Mutating a nanobody against a bacterial NADH-flavin reductase

The target is NADH-flavin reductase from Betaproteobacteria, possibly a single domain of it: MVVGGAGSLEVAPGVQLVDTPEFPEQWKASALGAREALNLLRAETELNWTLLSPSAMLQPGQRTGQFRLGKDQLLVDAEGNSHISVEDYAVAMIDELEKGEHPRSRFTVGY

The starting nanobody, numbered sequentially along its chain, is: QVQLQESGGGLVQAGGSLRLSCAVSGSISSINYVGWYRQAPGKQREFVASIFSDGRTYYRDSVKGRFTISRDNAKNTVYLQMNSLKPEDTAVYYCNAKTPFASLGTPGSEYWGQGTQVTVSS

All structures and binding effects here are computed estimates that still await experimental testing.

Candidate 1. The Asn32Leu/Tyr33Val/Thr57Ile variant is predicted to enhance affinity over the starting nanobody, and becomes the parent sequence. In CDR1, Asn32 has no steady contact, whereas leucine grazes target Val76 and Gly80. Tyr33 rests against target Glu79 and Gly80, which the smaller valine only brushes. CDR2 position 57 stays out of contact. Binder Phe52 adds target Ala78, while Ser30 loses its hydrogen bond to target Glu22. A better nonpolar fit may help, but no single mutation can take the credit.

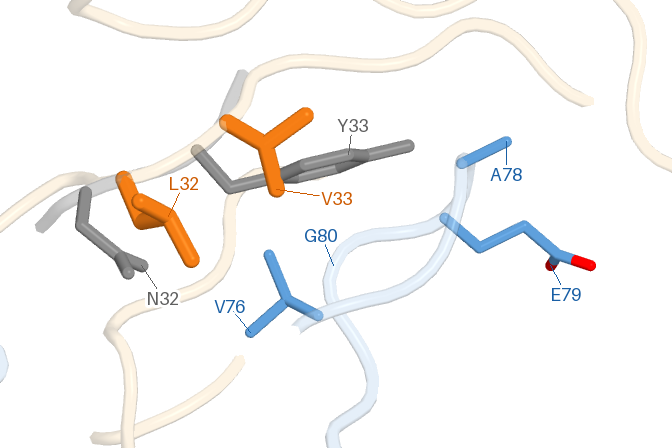
Tyr33Val and Asn32Leu beside target Val76, Ala78, Glu79 and Gly80, with old side chains gray, new ones orange and target residues blue. Here and below, any dashes link polar atoms that lie close in one sampled model; the description keeps to bonds found in a majority of the models.

Candidate 2. The predicted outcome for Ser50Leu/Arg56Leu/Tyr58Phe, compared with the parent sequence, is a large loss. In the parent's CDR2, Ser50 hydrogen-bonds to the backbone of target Ala78, Tyr58 lies against that residue, and Arg56 skims target Val76. The variant cannot be placed reliably, so its contacts are unknown. Leucine at 50 is a plausible suspect, since it adds bulk and removes the bonding hydroxyl.

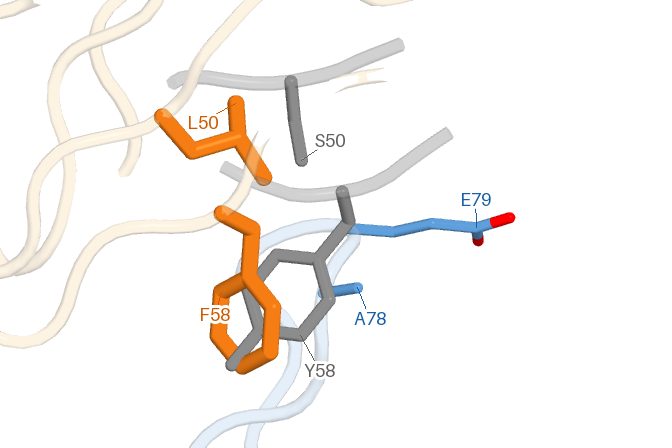
Tyr58Phe and Ser50Leu near target Ala78 and Glu79.

Candidate 3. Arg56Leu/Tyr58Met/Thr106Ile produces modelled binding about equivalent to that of the parent sequence, which stays. Leu56 gives up arginine's faint touch on target Val76, and Met58 covers target Ala78 as tyrosine does. In CDR3, Thr106 only brushes target Glu22 and Pro24, while isoleucine settles against Pro24. Neither Arg56 nor the aromatic ring at 58 looks essential, although opposing effects could be cancelling.

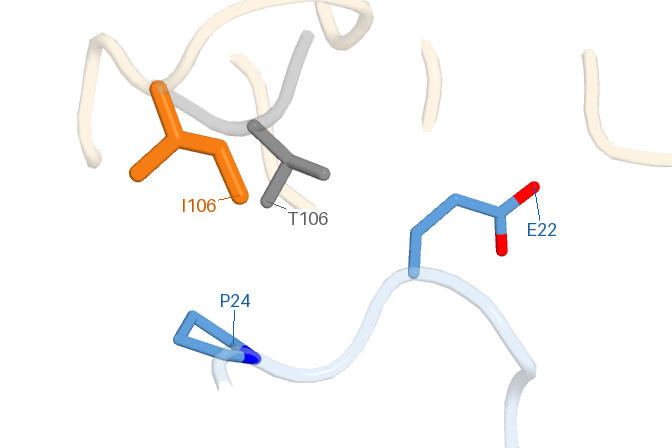
Thr106Ile beside target Glu22 and Pro24.

Candidate 4. The Phe101Leu variant is predicted to show stronger binding than the parent sequence, and replaces it. This CDR3 phenylalanine contacts target Leu17, Thr20 and Glu22. Leucine keeps Leu17 and Glu22 but trades Thr20 for Phe23, and binder Thr106 closes in on target Pro24. A smaller, branched side chain probably fits this partly hydrophobic patch better than a flat ring.

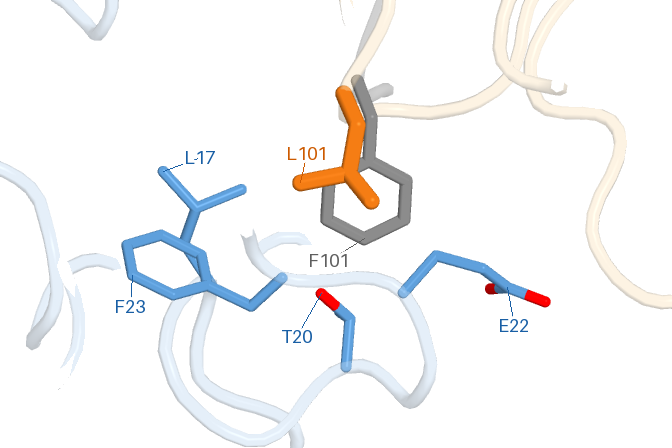
Phe101Leu among target Leu17, Thr20, Glu22 and Phe23.

Candidate 5. If Phe52Arg/Lys98Ser is applied to the parent sequence, predicted binding drops sharply. In the parent, CDR2 Phe52 covers target Val76, Ala78 and Gly80, and CDR3 Lys98 hydrogen-bonds to the backbone of target Glu79. No trustworthy pose emerges for the variant. Arginine brings charge to a nonpolar surface and serine lacks lysine's reach, so either could be responsible.

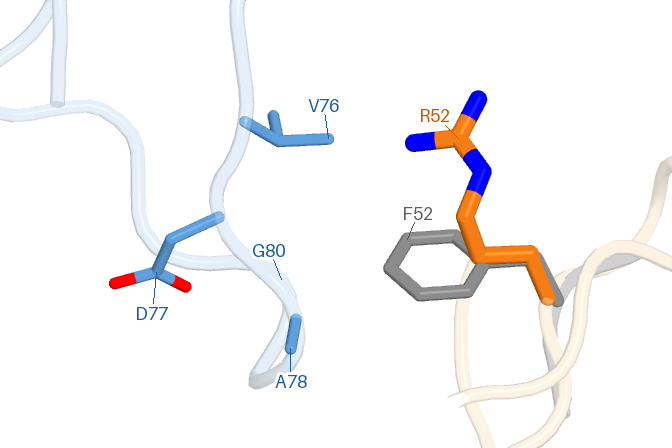
Phe52Arg laid onto the parent's pose, near target Val76, Asp77, Ala78 and Gly80.

Candidate 6. Ile28Thr/Thr106Val is an affinity-enhancing change in the model, and both mutations pass into the parent sequence. CDR1 position 28 has no steady contact before or after. Thr106 meets only target Pro24, whereas valine also reaches Glu22 and Trp27, and binder Thr99 gains a hydrogen bond to target Glu22. Exchanging a hydroxyl for a methyl should suit the proline and tryptophan rings, though Thr28 could contribute indirectly.

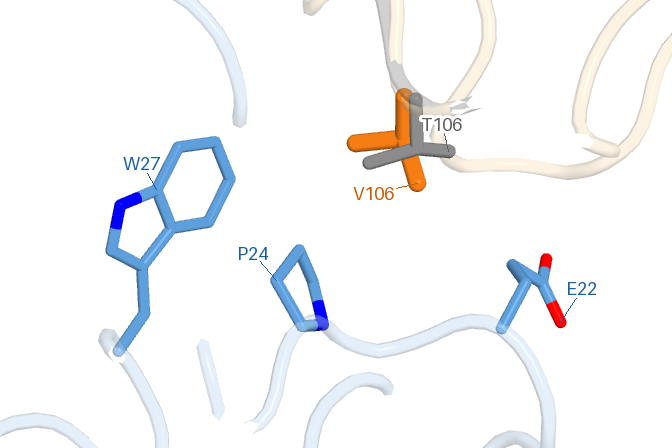
Thr106Val with target Glu22, Pro24 and Trp27.

Candidate 7. Against the parent sequence, the computed result for Ser103Pro/Val106His is a heavy loss. CDR3 Ser103 touches target Asn81 and hydrogen-bonds to the backbone of target Ser82. Proline touches both but cannot donate that bond. His106 bonds to the backbone of target Glu22 and keeps Pro24, yet lets go of Trp27, and binder Thr99 loses its hold on Glu22. Either mutation may be disturbing the loop's fit.

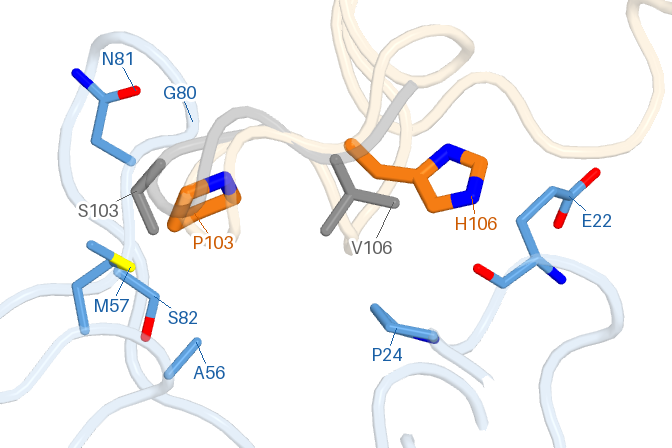
Ser103Pro and Val106His near target Glu22, Pro24, Asn81 and Ser82.

Candidate 8. Lys98Leu/Thr99Tyr/Leu104Ile gives far looser predicted binding than the parent sequence. In the parent's CDR3, Lys98 and Thr99 hydrogen-bond to target Glu79 and Glu22 respectively, while Leu104 nestles against target Trp27, Ala56 and Met57. The variant's placement is too uncertain to read. Losing the lysine's amine, enlarging residue 99 and shifting the branch point at 104 are all possible causes.

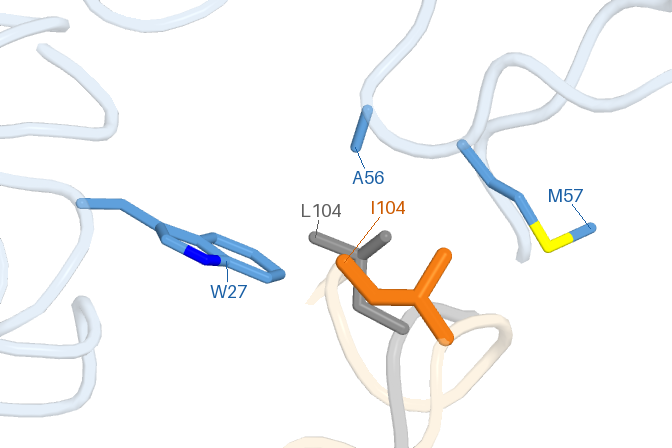
Leu104Ile beside target Trp27, Ala56 and Met57.

Candidate 9. The Ser30Glu/Ser50Val/Ser103Tyr variant is expected to bind much more weakly than the parent sequence. CDR1 Ser30 sits at the edge of target Glu22, while Ser50 and Ser103 bond to the target backbone at Ala78 and Ser82. With no dependable pose, the reasons are guesses: glutamate may repel Glu22, valine has no hydroxyl, and tyrosine may be too large.

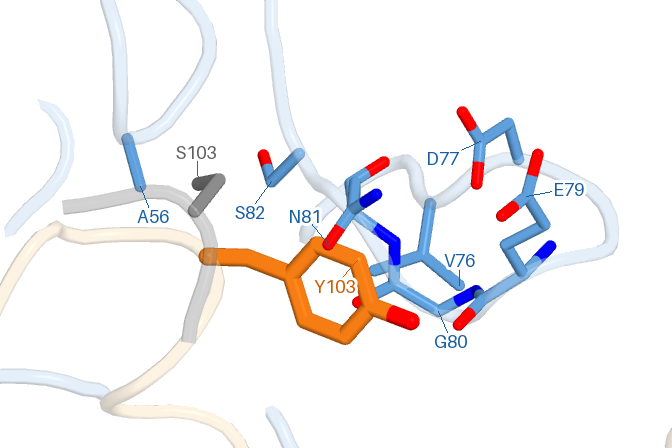
Ser103Tyr laid onto the parent's pose, near target Gly80, Asn81 and Ser82.

Candidate 10. With Lys98His applied to the parent sequence, computed binding goes down steeply. Histidine retains the hydrogen bond to the backbone of target Glu79 and even adds contact with Gly80, so the contacts do not explain the result. One possibility is that lysine's positive charge matters beside the acidic target loop containing Asp77 and Glu79, since histidine is mostly neutral.

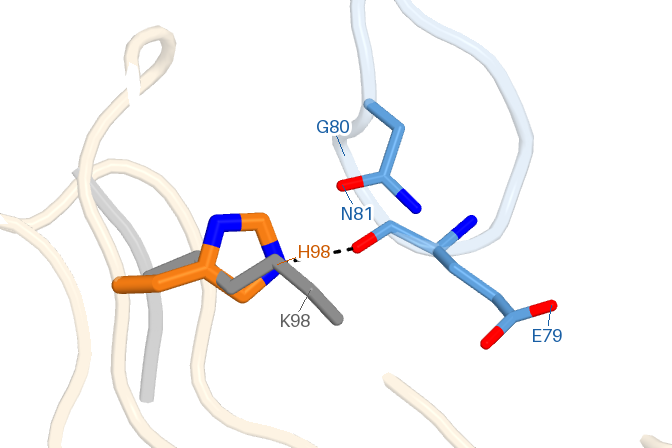
Lys98His next to target Glu79, Gly80 and Asn81.

Candidate 11. Relative to the parent sequence, Leu101Gly/Val106Tyr is predicted to be strongly affinity-reducing. Glycine abandons leucine's contacts with target Leu17 and Phe23 and only grazes Glu22. Of valine's partners, Tyr106 keeps target Pro24 but loses Glu22 and Trp27. Binder Leu104 picks up Leu17 and Phe23, apparently without making up for the lost hydrophobic fit.

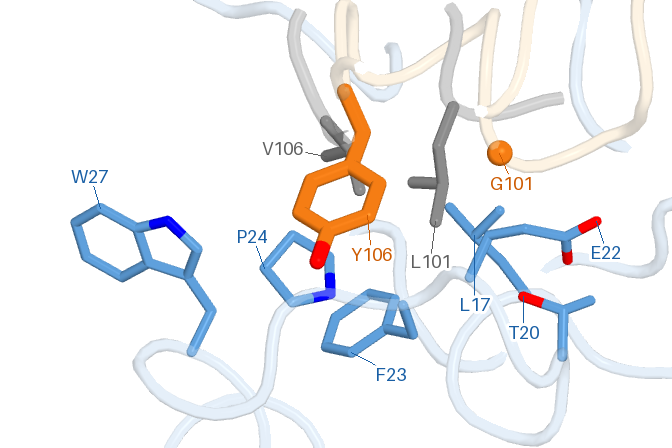
Val106Tyr and Leu101Gly near target Leu17, Glu22, Phe23, Pro24 and Trp27.

Candidate 12. The modelled outcome for Ser30Glu/Leu101Tyr is a large loss against the parent sequence. Where serine only skims target Glu22, Glu30 places a like charge close to it. Tyr101 touches target Thr20 and Glu22 but leaves the hydrophobic Leu17 and Phe23, and binder Thr99 no longer bonds to Glu22. Repulsion and a poorly fitting ring could both contribute.

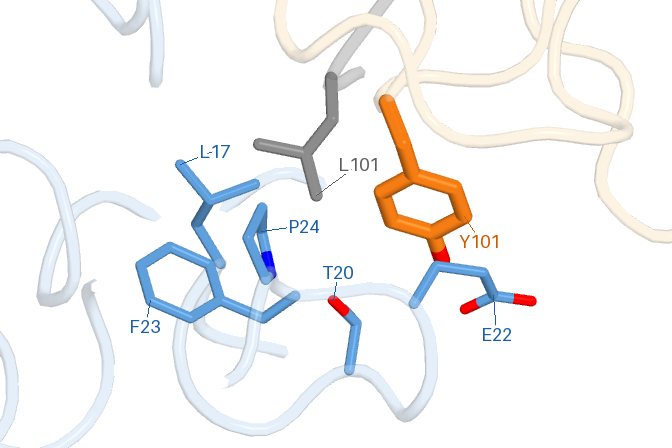
Leu101Tyr among target Leu17, Thr20, Glu22, Phe23 and Pro24.

Candidate 13. Leu101Phe, compared with the parent sequence, produces much looser predicted binding. The restored phenylalanine keeps target Leu17, Glu22 and Phe23 and adds Pro24, but binder Val106 loses target Trp27. The ring may be crowding its neighbor in the loop. This agrees with candidate 4, and shows that touching more residues need not mean fitting better.

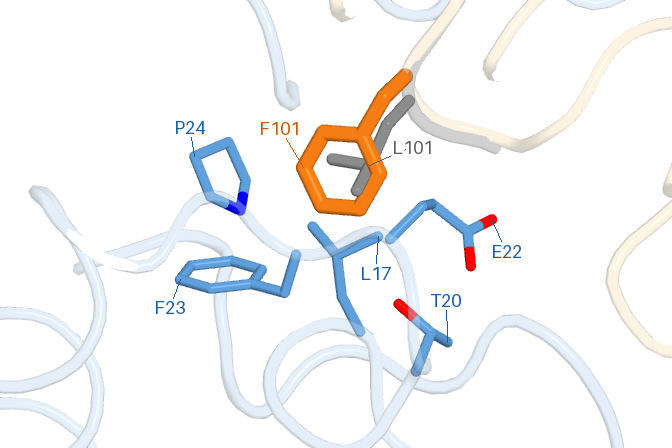
Leu101Phe beside target Leu17, Glu22, Phe23 and Pro24.

Candidate 14. The Leu32Phe/Ser103Gly variant is expected to show binding on par with the parent sequence, which is retained. Phe32 keeps leucine's contact with target Val76 and adds Gly80. Gly103 loses the hydrogen bond to target Ser82 and only brushes Met57 and Asn81. Either that bond is dispensable or the larger residue at 32 offsets its loss.

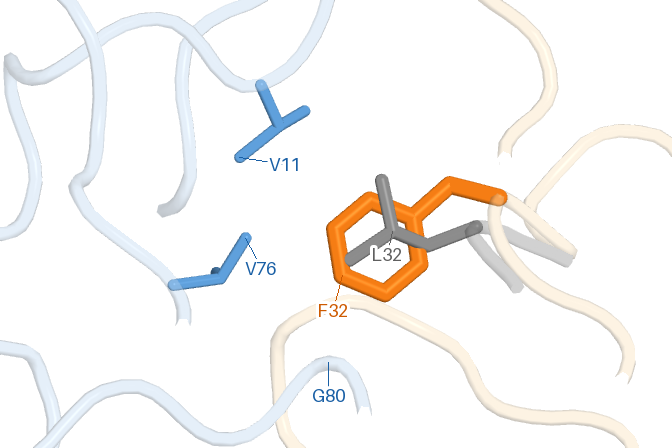
Leu32Phe near target Val11, Val76 and Gly80.

Candidate 15. If Thr99Pro is introduced into the parent sequence, binding is predicted to fall a long way. Threonine touches and hydrogen-bonds to target Glu22, whereas proline has no steady partner. Binder Leu101 also loses target Leu17, and Ser103 loses target Asn81. Proline probably both removes a useful hydrogen bond donor and reshapes CDR3.

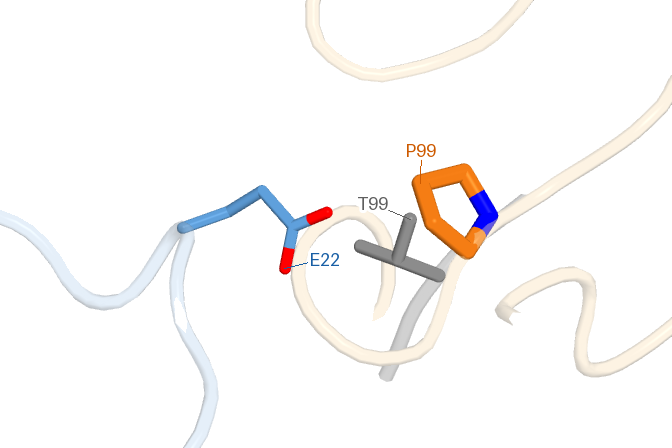
Thr99Pro beside target Glu22.

Candidate 16. Ser103Ile is a strongly affinity-reducing change to the parent sequence, according to the model. Isoleucine touches target Leu74 and Ser82 but gives up Asn81 and the hydrogen bond to Ser82. Binder Thr99 also loses target Glu22, and Leu32 loses target Val76. Since glycine is tolerated in candidate 14, bulk displacing the loop may matter more than the missing bond.

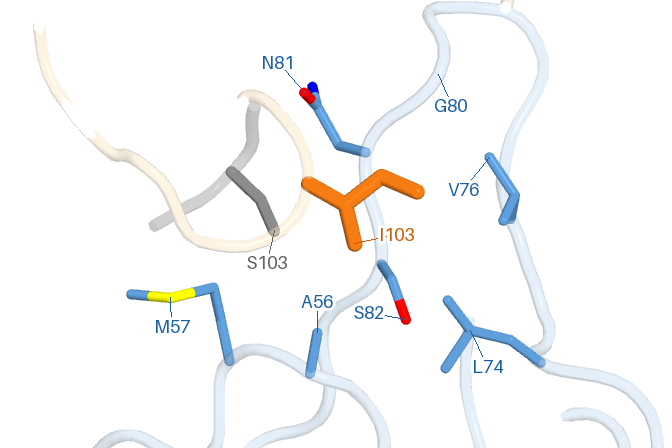
Ser103Ile near target Leu74, Asn81 and Ser82.

Candidate 17. For Val106Leu, the predicted outcome against the parent sequence is a wash, so valine stays. Leucine keeps target Pro24 and Trp27 while dropping Glu22. This suggests that nonpolar contact with those rings is the position's main job, and that a somewhat longer aliphatic chain does it equally well.

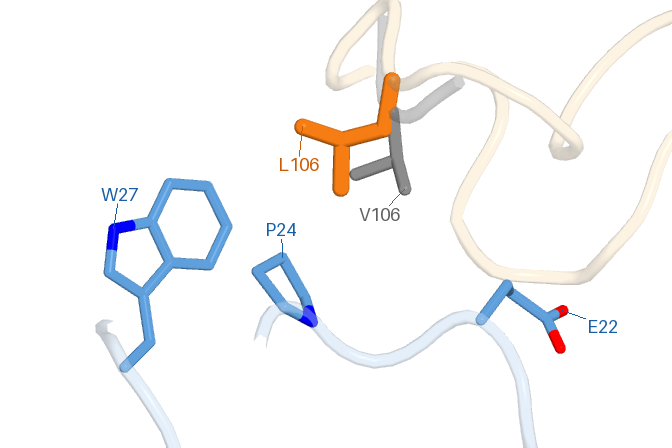
Val106Leu with target Glu22, Pro24 and Trp27.

The best design overall is candidate 6, which carries Ile28Thr/Asn32Leu/Tyr33Val/Thr57Ile/Phe101Leu/Thr106Val. Its modelled interface is confident, and it is predicted to bind far better than the starting nanobody: QVQLQESGGGLVQAGGSLRLSCAVSGSTSSILVVGWYRQAPGKQREFVASIFSDGRIYYRDSVKGRFTISRDNAKNTVYLQMNSLKPEDTAVYYCNAKTPLASLGVPGSEYWGQGTQVTVSS

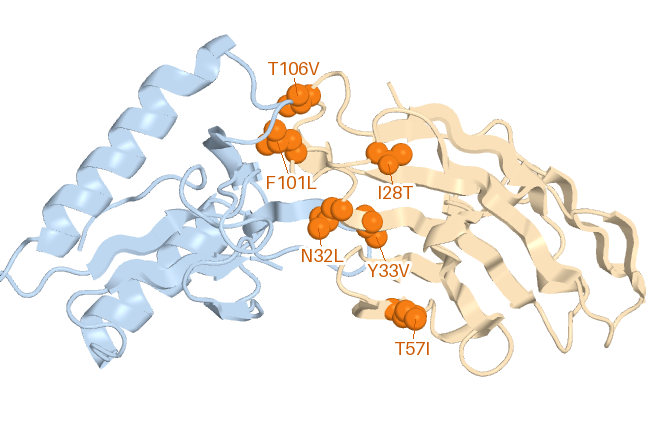
The whole final complex, with the target pale blue, the binder pale orange and side chains that differ from the start as orange spheres.

For this target, the predictions favor medium-sized aliphatic side chains in CDR3: leucine at 101 against target Leu17 and Phe23, and valine or leucine at 106 against target Pro24 and Trp27. Binder Leu104 covers target Trp27, Ala56 and Met57, though it is never varied alone. Among the polar positions, they favor Thr99 bonding to target Glu22, Lys98 at the backbone of target Glu79, and a small residue at 103 beside target Asn81 and Ser82.

The target loop from Val76 to Gly80 is held by nonpolar side chains at binder positions 32, 52 and 58, with Ser50 bonding to its backbone. Framework Tyr37 and Phe47 also grip this loop but remain untested.

The clearest things to avoid, each predicted to be costly on its own, are histidine at 98, proline at 99, phenylalanine at 101 and isoleucine at 103. Evidence from combined mutations also cautions against glutamate at 30, hydrophobic replacements for Ser50, arginine at 52, glycine or tyrosine at 101, proline or tyrosine at 103, and aromatic rings at 106.